An arginine on a helix of the target, a YlbF family regulator from Veillonellaceae, sits among glutamates and a lysine, facing the light chain of an antibody Fv. Beyond this charged patch, the heavy chain covers a surface of aliphatic side chains and glutamines. The structures here are modelled, and every verdict on binding is a prediction computed from them, not a measurement.

Target sequence: MNIYDQAYELAKAIKTSEEMQRLDAAAEKLKENDEAKKMVKEYLTEQMKADYARMMGQKEDGEKYRKLQEMAVLVSNNSTAQEYLQAFLRWQQVAGDVQKIVGEAMMQGTDVLELEKQ

Starting Fv: VH: EVQLVESGGGLVQPGGSLRLSCAASGFTFEKSWMNWVRQAPGKGLEWVGEILPLLSGYTTHYAESVKGRFTISRDDSKNSLYLQMNSLKTEDTAVYYCARQGFKVDGDKVKNLGLDPWGQGTTVTVSS VL: DIVMTQTPLSLSVTPGQPASISCKSSQSLVGLSDKSLLNWVLQKPGQSPQRLIYEASNRASGVPDRFSGSGSGTDFTLKISRVEAEDVGVYYCMQSLLGYTFGQGTKLEIK

Predicted starting complex, target first:
């Protein structure tokens, strides 16, 4: 069995998964609602900025923390935005699980290098 | 009627564990920001921690005094908030309240309504 | 952590007279809408805490208009224009900008 053939089968399974289909359906509704789309884009953008700042070791910023909470409140109060964000978060979980499974297999041969605390 | 009812308090020895519950009714619990606040005998109020709703990833934050020992969780299907307390110390003796952080949408703005409601509290005593 | 400092820690007031409580934060409490995320909470004897004021100056539903909150940034004041017997209890300021921090409390008693 060719490893590339299996990679294409995985890609096919991803595209036809229930989680991707739900995300696609929610995305179609989002296209029709400019207000909801703006809410989701702004929220995810600010979340990405907060994640980056945390990775760089920055301390919590009260204004940014509050901004994220208030944006989440606005999203939860809009059914189209909420539906999309729920589907997006569900998809991100599935994608992360798949990446972990594949990533562990890819690391199998590298433990011979004994890179621990050297 | 919006209501929060704590339970699970009791007497426990230092180093022990205890799990508190908070039952919610009269509001959409799954969309709510929830908190634990405690009050030692004869002392003031001290925030313990918070848990955010699902859309914010159920993110938790804790006061430094309990970090690593206490864990906040929730079960939205049961409208319930939990506080798991491990490695208890005598200074954890207090009445424990659950409280909701309220928000109100006003057009494209959000008002921060503070903590309301508060439960009636459950007493935890950590003593030999 | 944001430190909240209340003064005085105790008040004894003749009925019908005004009372004033100060709260200072170790850093600005200004949020996104230029409002300060400062709350006032009352705990009456034998009761759970209850909300009085949110966003520095907004009275919660059911709170009498003799209560007023003022201030911004780091300095805040709660005023009771005419103290009544039902106002007895402990008053806390609380920041809600990053986590939550309470002041030490101010015990209000009737002379």
């Amino acid at each position: 069995m060719n490893i590339y053939d299996q990679a294409y089968e995985l890609a096919k399974a991803i595209k036809t998964s229930e989680e991707m289909q739900r995300l696609d359906a929610a995305a179609e509704k989002l296209k029709e609602n400019d207000e909801a789309k703006k809410m989701v884009k702004e929220y995810l953008t600010e979340q990405m900025k907060a994640d980056y700042a945390r990775m760089m070791g920055q301390k919590e910023d009260g204004e940014k923390y509050r901004k994220l909470q208030e944006m989440a409140v606005l999203v939860s109060n809009n059914s189209t935005a909420q539906e999309y964000l729920q589907a997006f978060l569900r998809w991100q979980q599935v994608a992360g699980d798949v990446q972990k499974i594949v990533g562990e297999a890819m690391m199998q041969g590298t433990d011979v290098l004994e890179l621990e605390k050297q | 009627e919006v209501q929060l009812v704590e339970s699970g308090g009791g007497l426990v020895q230092p180093g022990g564990s205890l799990r508190l519950s908070c039952a919610a009714s009269g509001f959409t619990f799954e969309k709510s920001w929830m908190n634990w606040v405690r009050q030692a005998p004869g002392k003031g109020l001290e925030w313990v921690g918070e848990i955010l709703p699902l859309l914010s990833g159920y993110t938790t934050h804790y006061a430094e005094s309990v970090k690593g020992r206490f864990t906040i969780s929730r079960d939205d299907s049961k409208n319930s908030l939990y506080l798991q307390m491990n490695s208890l110390k005598t200074e954890d003796t207090a009445v424990y309240y659950c409280a909701r952080q309220g928000f109100k949408v006003d057009g494209d703005k959000v008002k921060n309504l503070g903590l309301d409601p508060w439960g009636q509290g459950t007493t935890v005593t950590v003593s030999s | 952590d944001i430190v909240m400092t209340q003064t005085p820690l105790s008040l004894s007031v003749t009925p019908g007279q005004p009372a004033s409580i100060s709260c200072k934060s170790s850093q600005s409490l200004v949020g996104l809408s230029d409002k300060s995320l400062l709350n006032w909470v009352l705990q009456k004897p034998g009761q759970s805490p209850q909300r009085l004021i949110y966003e520095a100056s907004n009275r919660a539903s059911g709170v009498p208009d003799r209560f007023s909150g003022s201030g911004s940034g780091t300095d805040f004041t709660l005023k009771i224009s005419r103290v009544e017997a039902e106002d007895v209890g402990v008053y806390y300021c609380m920041q809600s900008l990053l986590g939550y921090t309470f002041g030490q409390g101010t015990k209000l008693e009737i002379k």

Binder residues carry H: or L: for the heavy or light chain, and target residues have no prefix. Numbering is sequential along each chain. Each round mutates the reference, meaning the best design so far.

## Round 1: L:Leu32Arg

L:Leu32Arg, in CDR-L1, is predicted to be neutral. The leucine rests against Lys67 and Glu70. Arginine keeps only Lys67, bringing like charges together, and H:Trp33 loses Ala72. These changes look unfavourable, so the contacts do not explain the tie. The starting design remains the reference.

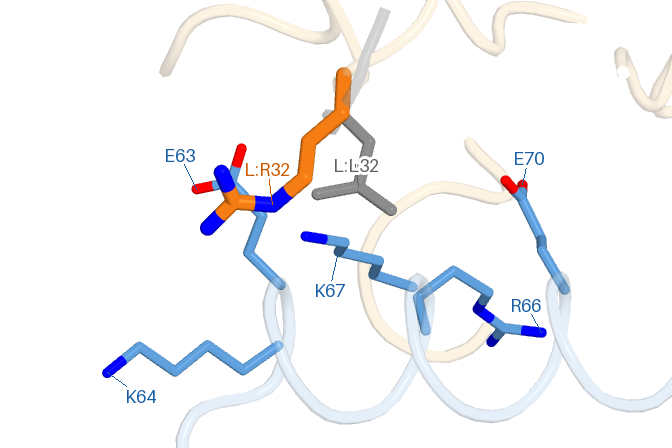
L:Leu32Arg near Lys67 and Glu70, with the old side chain gray, the new one orange and target residues blue. In every panel, a dashed line is a polar contact in that particular model; the text goes by what most predictions agree on, which may be fewer bonds.

## Round 2: L:Leu32Pro

With L:Leu32Pro, the modelled interaction gets stronger, and this design becomes the reference. Proline retains the leucine's contacts with Lys67 and Glu70 and adds Arg66. Its compact ring probably fits against the hydrocarbon stems of these charged side chains, and its restricted backbone may steady the loop.

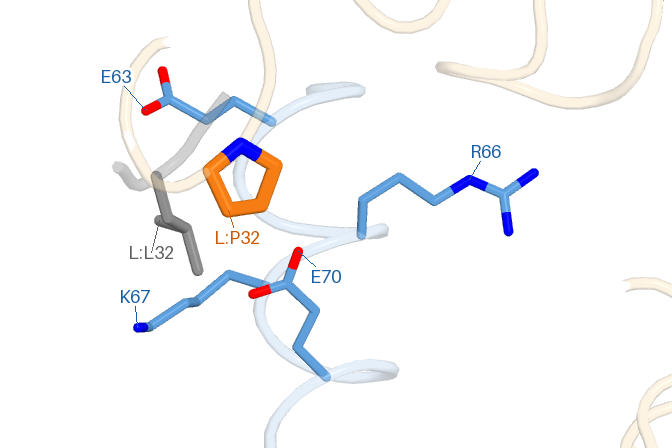
L:Leu32Pro with Glu63, Arg66, Lys67 and Glu70.

## Round 3: L:Leu97Phe

L:Leu97Phe, in CDR-L3, scores level with the reference and is not kept. Phenylalanine preserves the contact with Gly62 and the backbone hydrogen bond to Arg66, and also reaches Glu63. Elsewhere, H:Ser56 gains a hydrogen bond to Tyr43 while H:His61 loses one to Tyr65, so the changes may cancel.

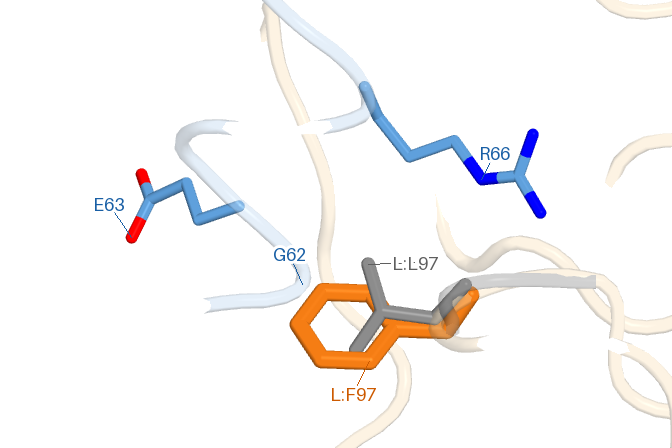
L:Leu97Phe beside Gly62, Glu63 and Arg66.

## Round 4: L:Pro32Lys

L:Pro32Lys gives a far poorer predicted binder, so proline stays. Lysine touches Lys67 but gives up Arg66 and Glu70. The losses spread: H:Trp33 leaves Ala72 and Val73, and L:Leu98 leaves Glu60. Arginine here merely matched leucine, so positive charge alone is an unlikely explanation, and losing the proline's fit probably matters too.

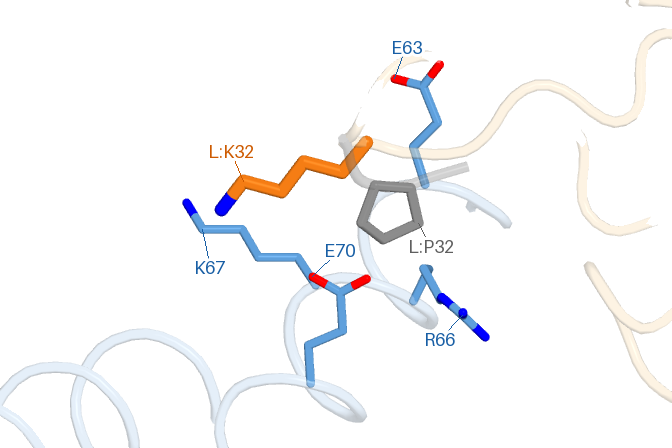
L:Pro32Lys with Arg66, Lys67 and Glu70.

## Round 5: L:Gly31Lys

L:Gly31Lys is predicted to be deleterious and is dropped. This CDR-L1 glycine only grazes Glu63, whereas lysine lies against Arg66 and forms a salt bridge with Glu70. However, the neighbouring L:Pro32 trades Arg66, Lys67 and Glu70 for Glu63. The new ion pair apparently cannot repay the packing it displaces.

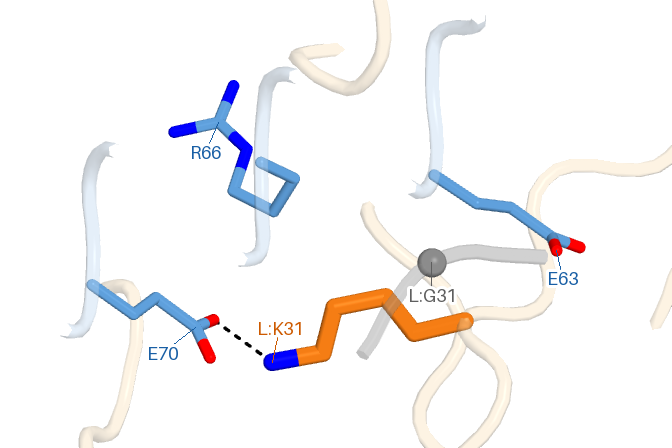
L:Gly31Lys among Glu63, Arg66 and Glu70.

## Round 6: H:Lys31Gln

H:Lys31Gln, in CDR-H1, leaves the modelled interaction about as strong as before. The lysine's hydrogen bond to Gln82 gives way to glutamine packing against Ser76. This looks like an even exchange, and the reference stands.

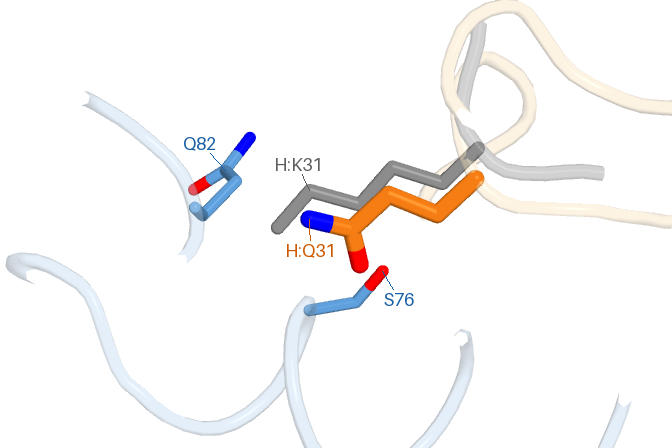
H:Lys31Gln next to Ser76 and Gln82.

## Round 7: L:Tyr100Thr

L:Tyr100Thr, in CDR-L3, scores below the reference. Tyrosine hydrogen-bonds to Arg66, while threonine makes no lasting target contact, presumably because its hydroxyl cannot reach as far. H:Trp33 shifts from Ala72 and Val73 to Arg66, and L:Leu98 loses Glu60. New contacts from H:Leu52 and H:Ser56 to Gln69 do not compensate. The tyrosine, which may help position both chains, is retained.

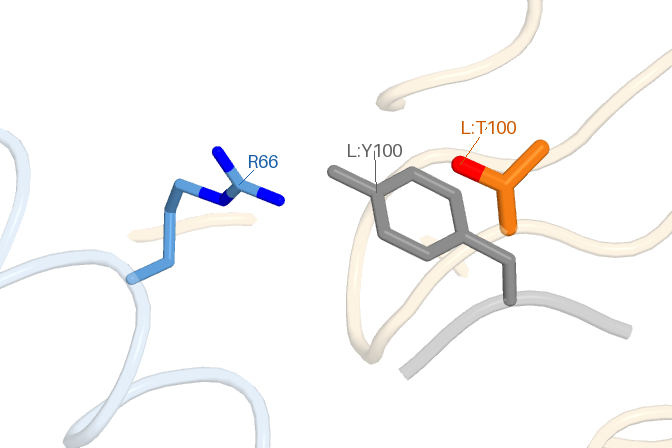
L:Tyr100Thr and the target's Arg66.

## Round 8: L:Leu37Asp

L:Leu37Asp, in CDR-L1, is predicted to be harmless but earns no place in the reference. Leucine leans on Arg66; aspartate hardly touches it and forms no salt bridge despite its complementary charge. L:Leu97 loses its backbone hydrogen bond to Arg66, perhaps offset by a new hydrogen bond from H:Trp33 to Gln69.

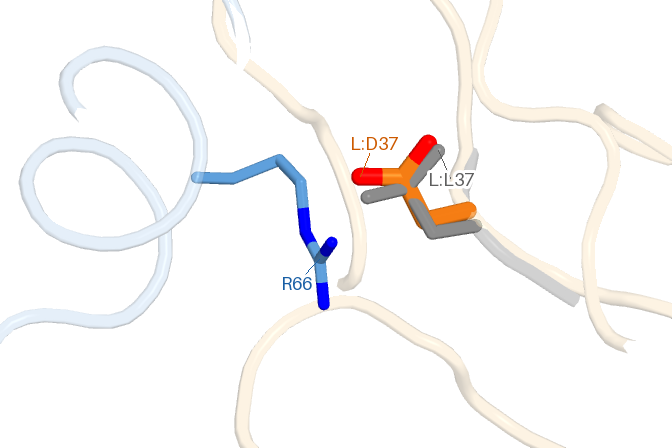
L:Leu37Asp shown with Arg66.

## Round 9: L:Gly31Arg

The modelled interaction gets weaker with L:Gly31Arg, and glycine stays. Where glycine just brushes Glu63, arginine packs against Glu70 and forms a salt bridge with it. L:Pro32 again moves toward Glu63, losing Arg66 and Lys67, and H:Trp33 loses Ala72. Together with round 5, this suggests that a long, basic side chain here unseats the proline.

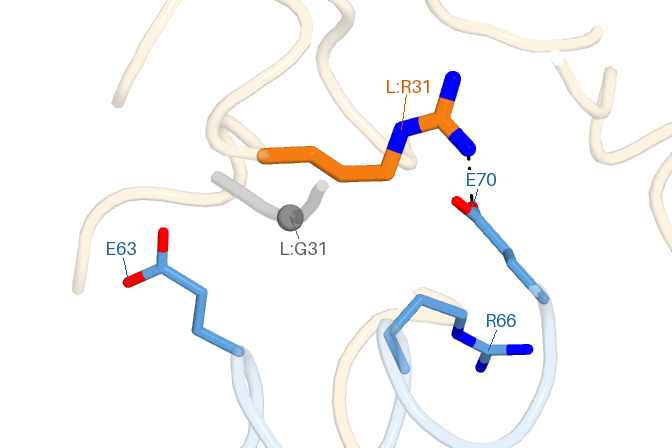
L:Gly31Arg with Glu63, Arg66 and Glu70.

## Round 10: L:Leu37Ile

L:Leu37Ile scores about the same as the reference and is set aside. Isoleucine loses the leucine's contact with Arg66, while H:Lys31 gains a hydrogen bond to the backbone of Ser76. Since aspartate is also tolerated, the leucine's packing probably contributes little.

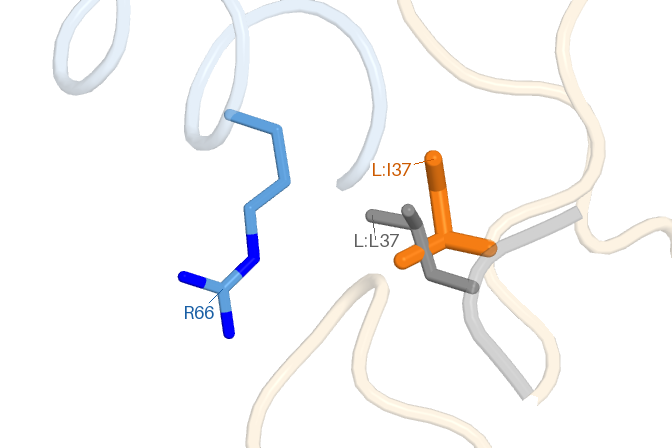
L:Leu37Ile alongside Arg66.

## Round 11: H:Val105Gly

H:Val105Gly, in CDR-H3, is predicted to be neutral, leaving the reference unchanged. Valine sits against Asn77, which glycine scarcely reaches. A small hydrophobic group against a polar amide may offer little to lose.

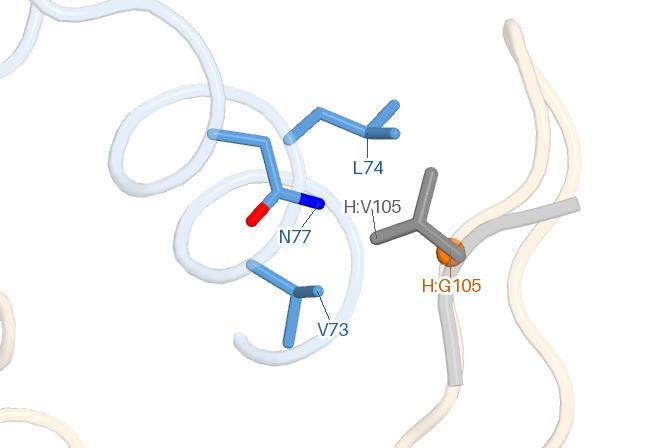
H:Val105Gly with Val73, Leu74 and Asn77.

## Round 12: H:Lys31Glu

H:Lys31Glu yields neither a better nor a poorer predicted binder, so lysine remains. Both residues hydrogen-bond to Gln82, whose amide can donate or accept. With positive, neutral and negative side chains scoring alike, charge seems unimportant here.

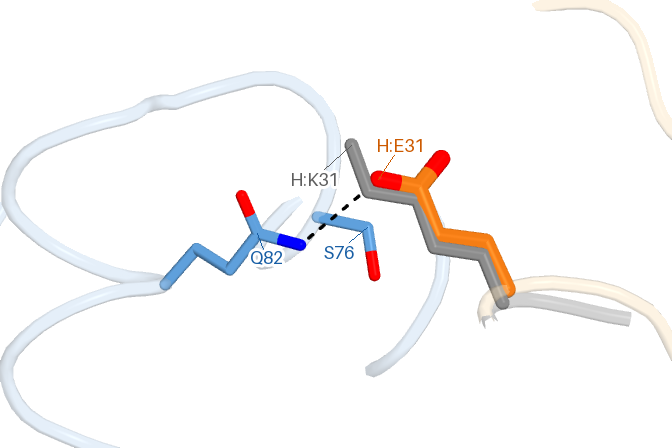
H:Lys31Glu near Ser76 and Gln82.

## Round 13: L:Leu97Ile

L:Leu97Ile scores on a par with the reference and is not adopted. Isoleucine keeps Gly62, adds Glu63 and preserves the hydrogen bond to Arg66. That bond uses the binder's backbone, which may explain why swapping hydrophobic side chains matters so little.

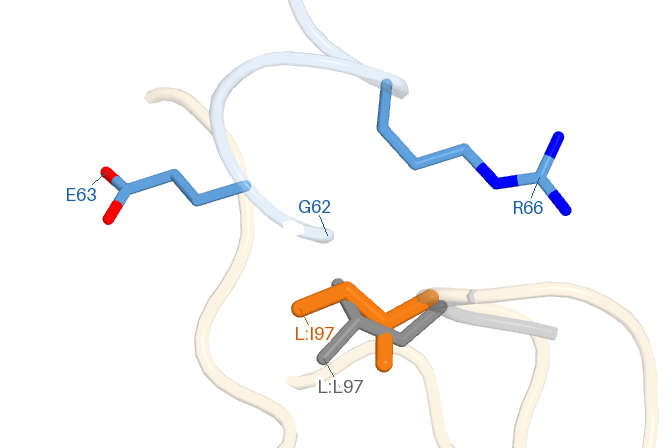
L:Leu97Ile beside Gly62, Glu63 and Arg66.

## Round 14: H:Leu54Phe

H:Leu54Phe, in CDR-H2, is predicted to be beneficial and joins L:Leu32Pro in the reference. Leucine only skims Leu89, but phenylalanine lies against Gln86, Leu89 and Arg90. The broad ring plausibly covers a patch formed by the target leucine and the stems of its polar neighbours. H:Lys31 also gains a hydrogen bond to the Ser76 backbone, but that bond came without improvement in round 10, so the packing is the likelier cause.

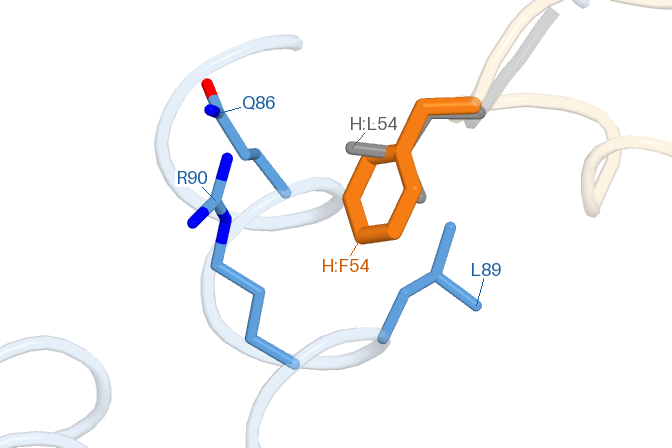
H:Leu54Phe with Gln86, Leu89 and Arg90.

## Round 15: L:Leu97Phe

L:Leu97Phe, repeated on the new reference, is again predicted to be neutral and is not kept. The ring adds Glu63 to the existing contacts with Gly62 and Arg66, while neighbouring L:Leu98 loses Glu60. Extra bulk seems to bring no net gain here.

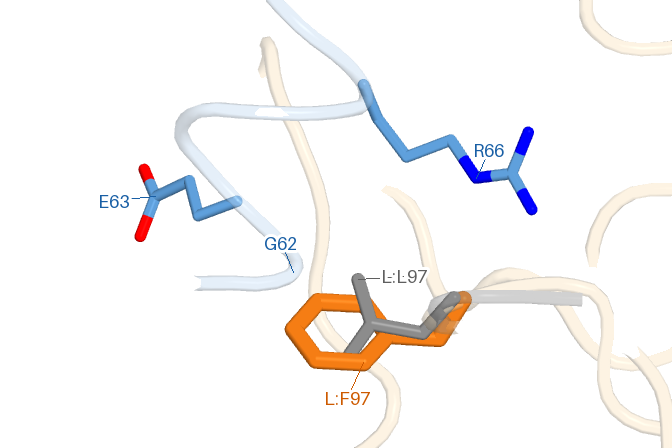
L:Leu97Phe shown with Gly62, Glu63 and Arg66.

## Round 16: L:Ser33Arg

L:Ser33Arg, in CDR-L1, makes no clear difference to the modelled interaction, and serine stays. Serine has no stable target contact, whereas arginine forms a salt bridge with Glu70. That glutamate already pairs with L:Lys35 in the reference, so another partner may barely repay the cost of shedding water.

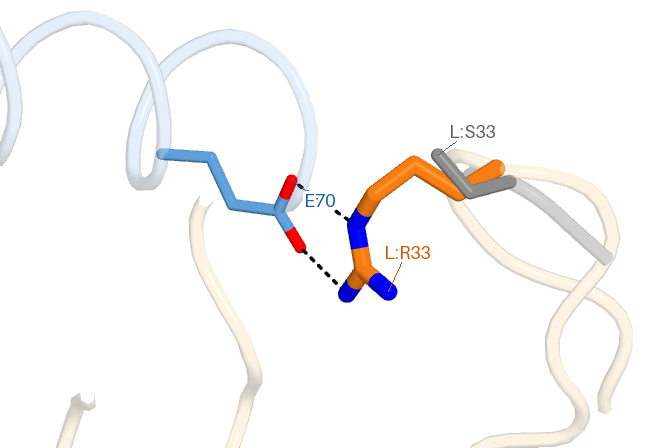
L:Ser33Arg and the target's Glu70.

## What the target wants

The best design is L:Leu32Pro/H:Leu54Phe, a far better predicted binder than the starting Fv.

Final Fv: VH: EVQLVESGGGLVQPGGSLRLSCAASGFTFEKSWMNWVRQAPGKGLEWVGEILPFLSGYTTHYAESVKGRFTISRDDSKNSLYLQMNSLKTEDTAVYYCARQGFKVDGDKVKNLGLDPWGQGTTVTVSS VL: DIVMTQTPLSLSVTPGQPASISCKSSQSLVGPSDKSLLNWVLQKPGQSPQRLIYEASNRASGVPDRFSGSGSGTDFTLKISRVEAEDVGVYYCMQSLLGYTFGQGTKLEIK

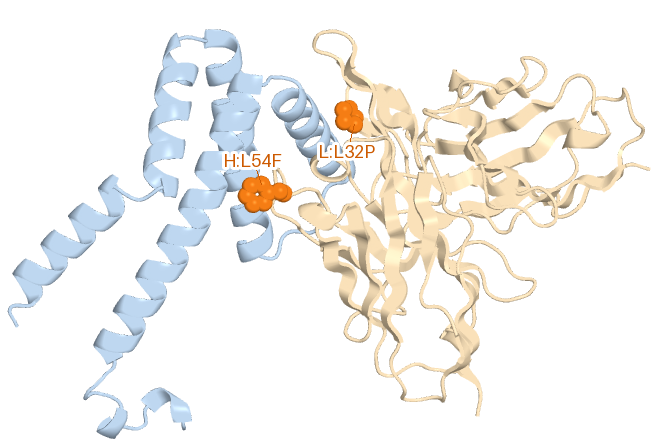
The final complex, with the target pale blue, the binder pale orange and the side chains of L:Leu32Pro/H:Leu54Phe as orange spheres.

The predictions favor close packing at both ends of the site: a compact proline at L:32 against Arg66, Lys67 and Glu70, and an aromatic ring at H:54 over Gln86, Leu89 and Arg90. They also favor keeping glycine at L:31, apparently to leave the proline in place, and tyrosine at L:100, with its reach toward Arg66.

In between, H:Trp33, H:Phe103 and H:Val110 surround Val73 with hydrophobic surface, H:Leu55 lies against Leu85 and its neighbours, and H:Glu50 and H:His61 hydrogen-bond to Tyr65. None of these is mutated, so their importance is inferred from the model alone. Positions H:31, H:105, L:33, L:37 and L:97 tolerate the substitutions tried.

The changes to avoid are lysine in place of L:Pro32, long basic residues at L:31 and shortening L:Tyr100 to threonine. Although the light chain faces a charged patch, none of the mutations that add a salt bridge to Glu70 improves predicted binding. Here the predictions reward fit over added charge.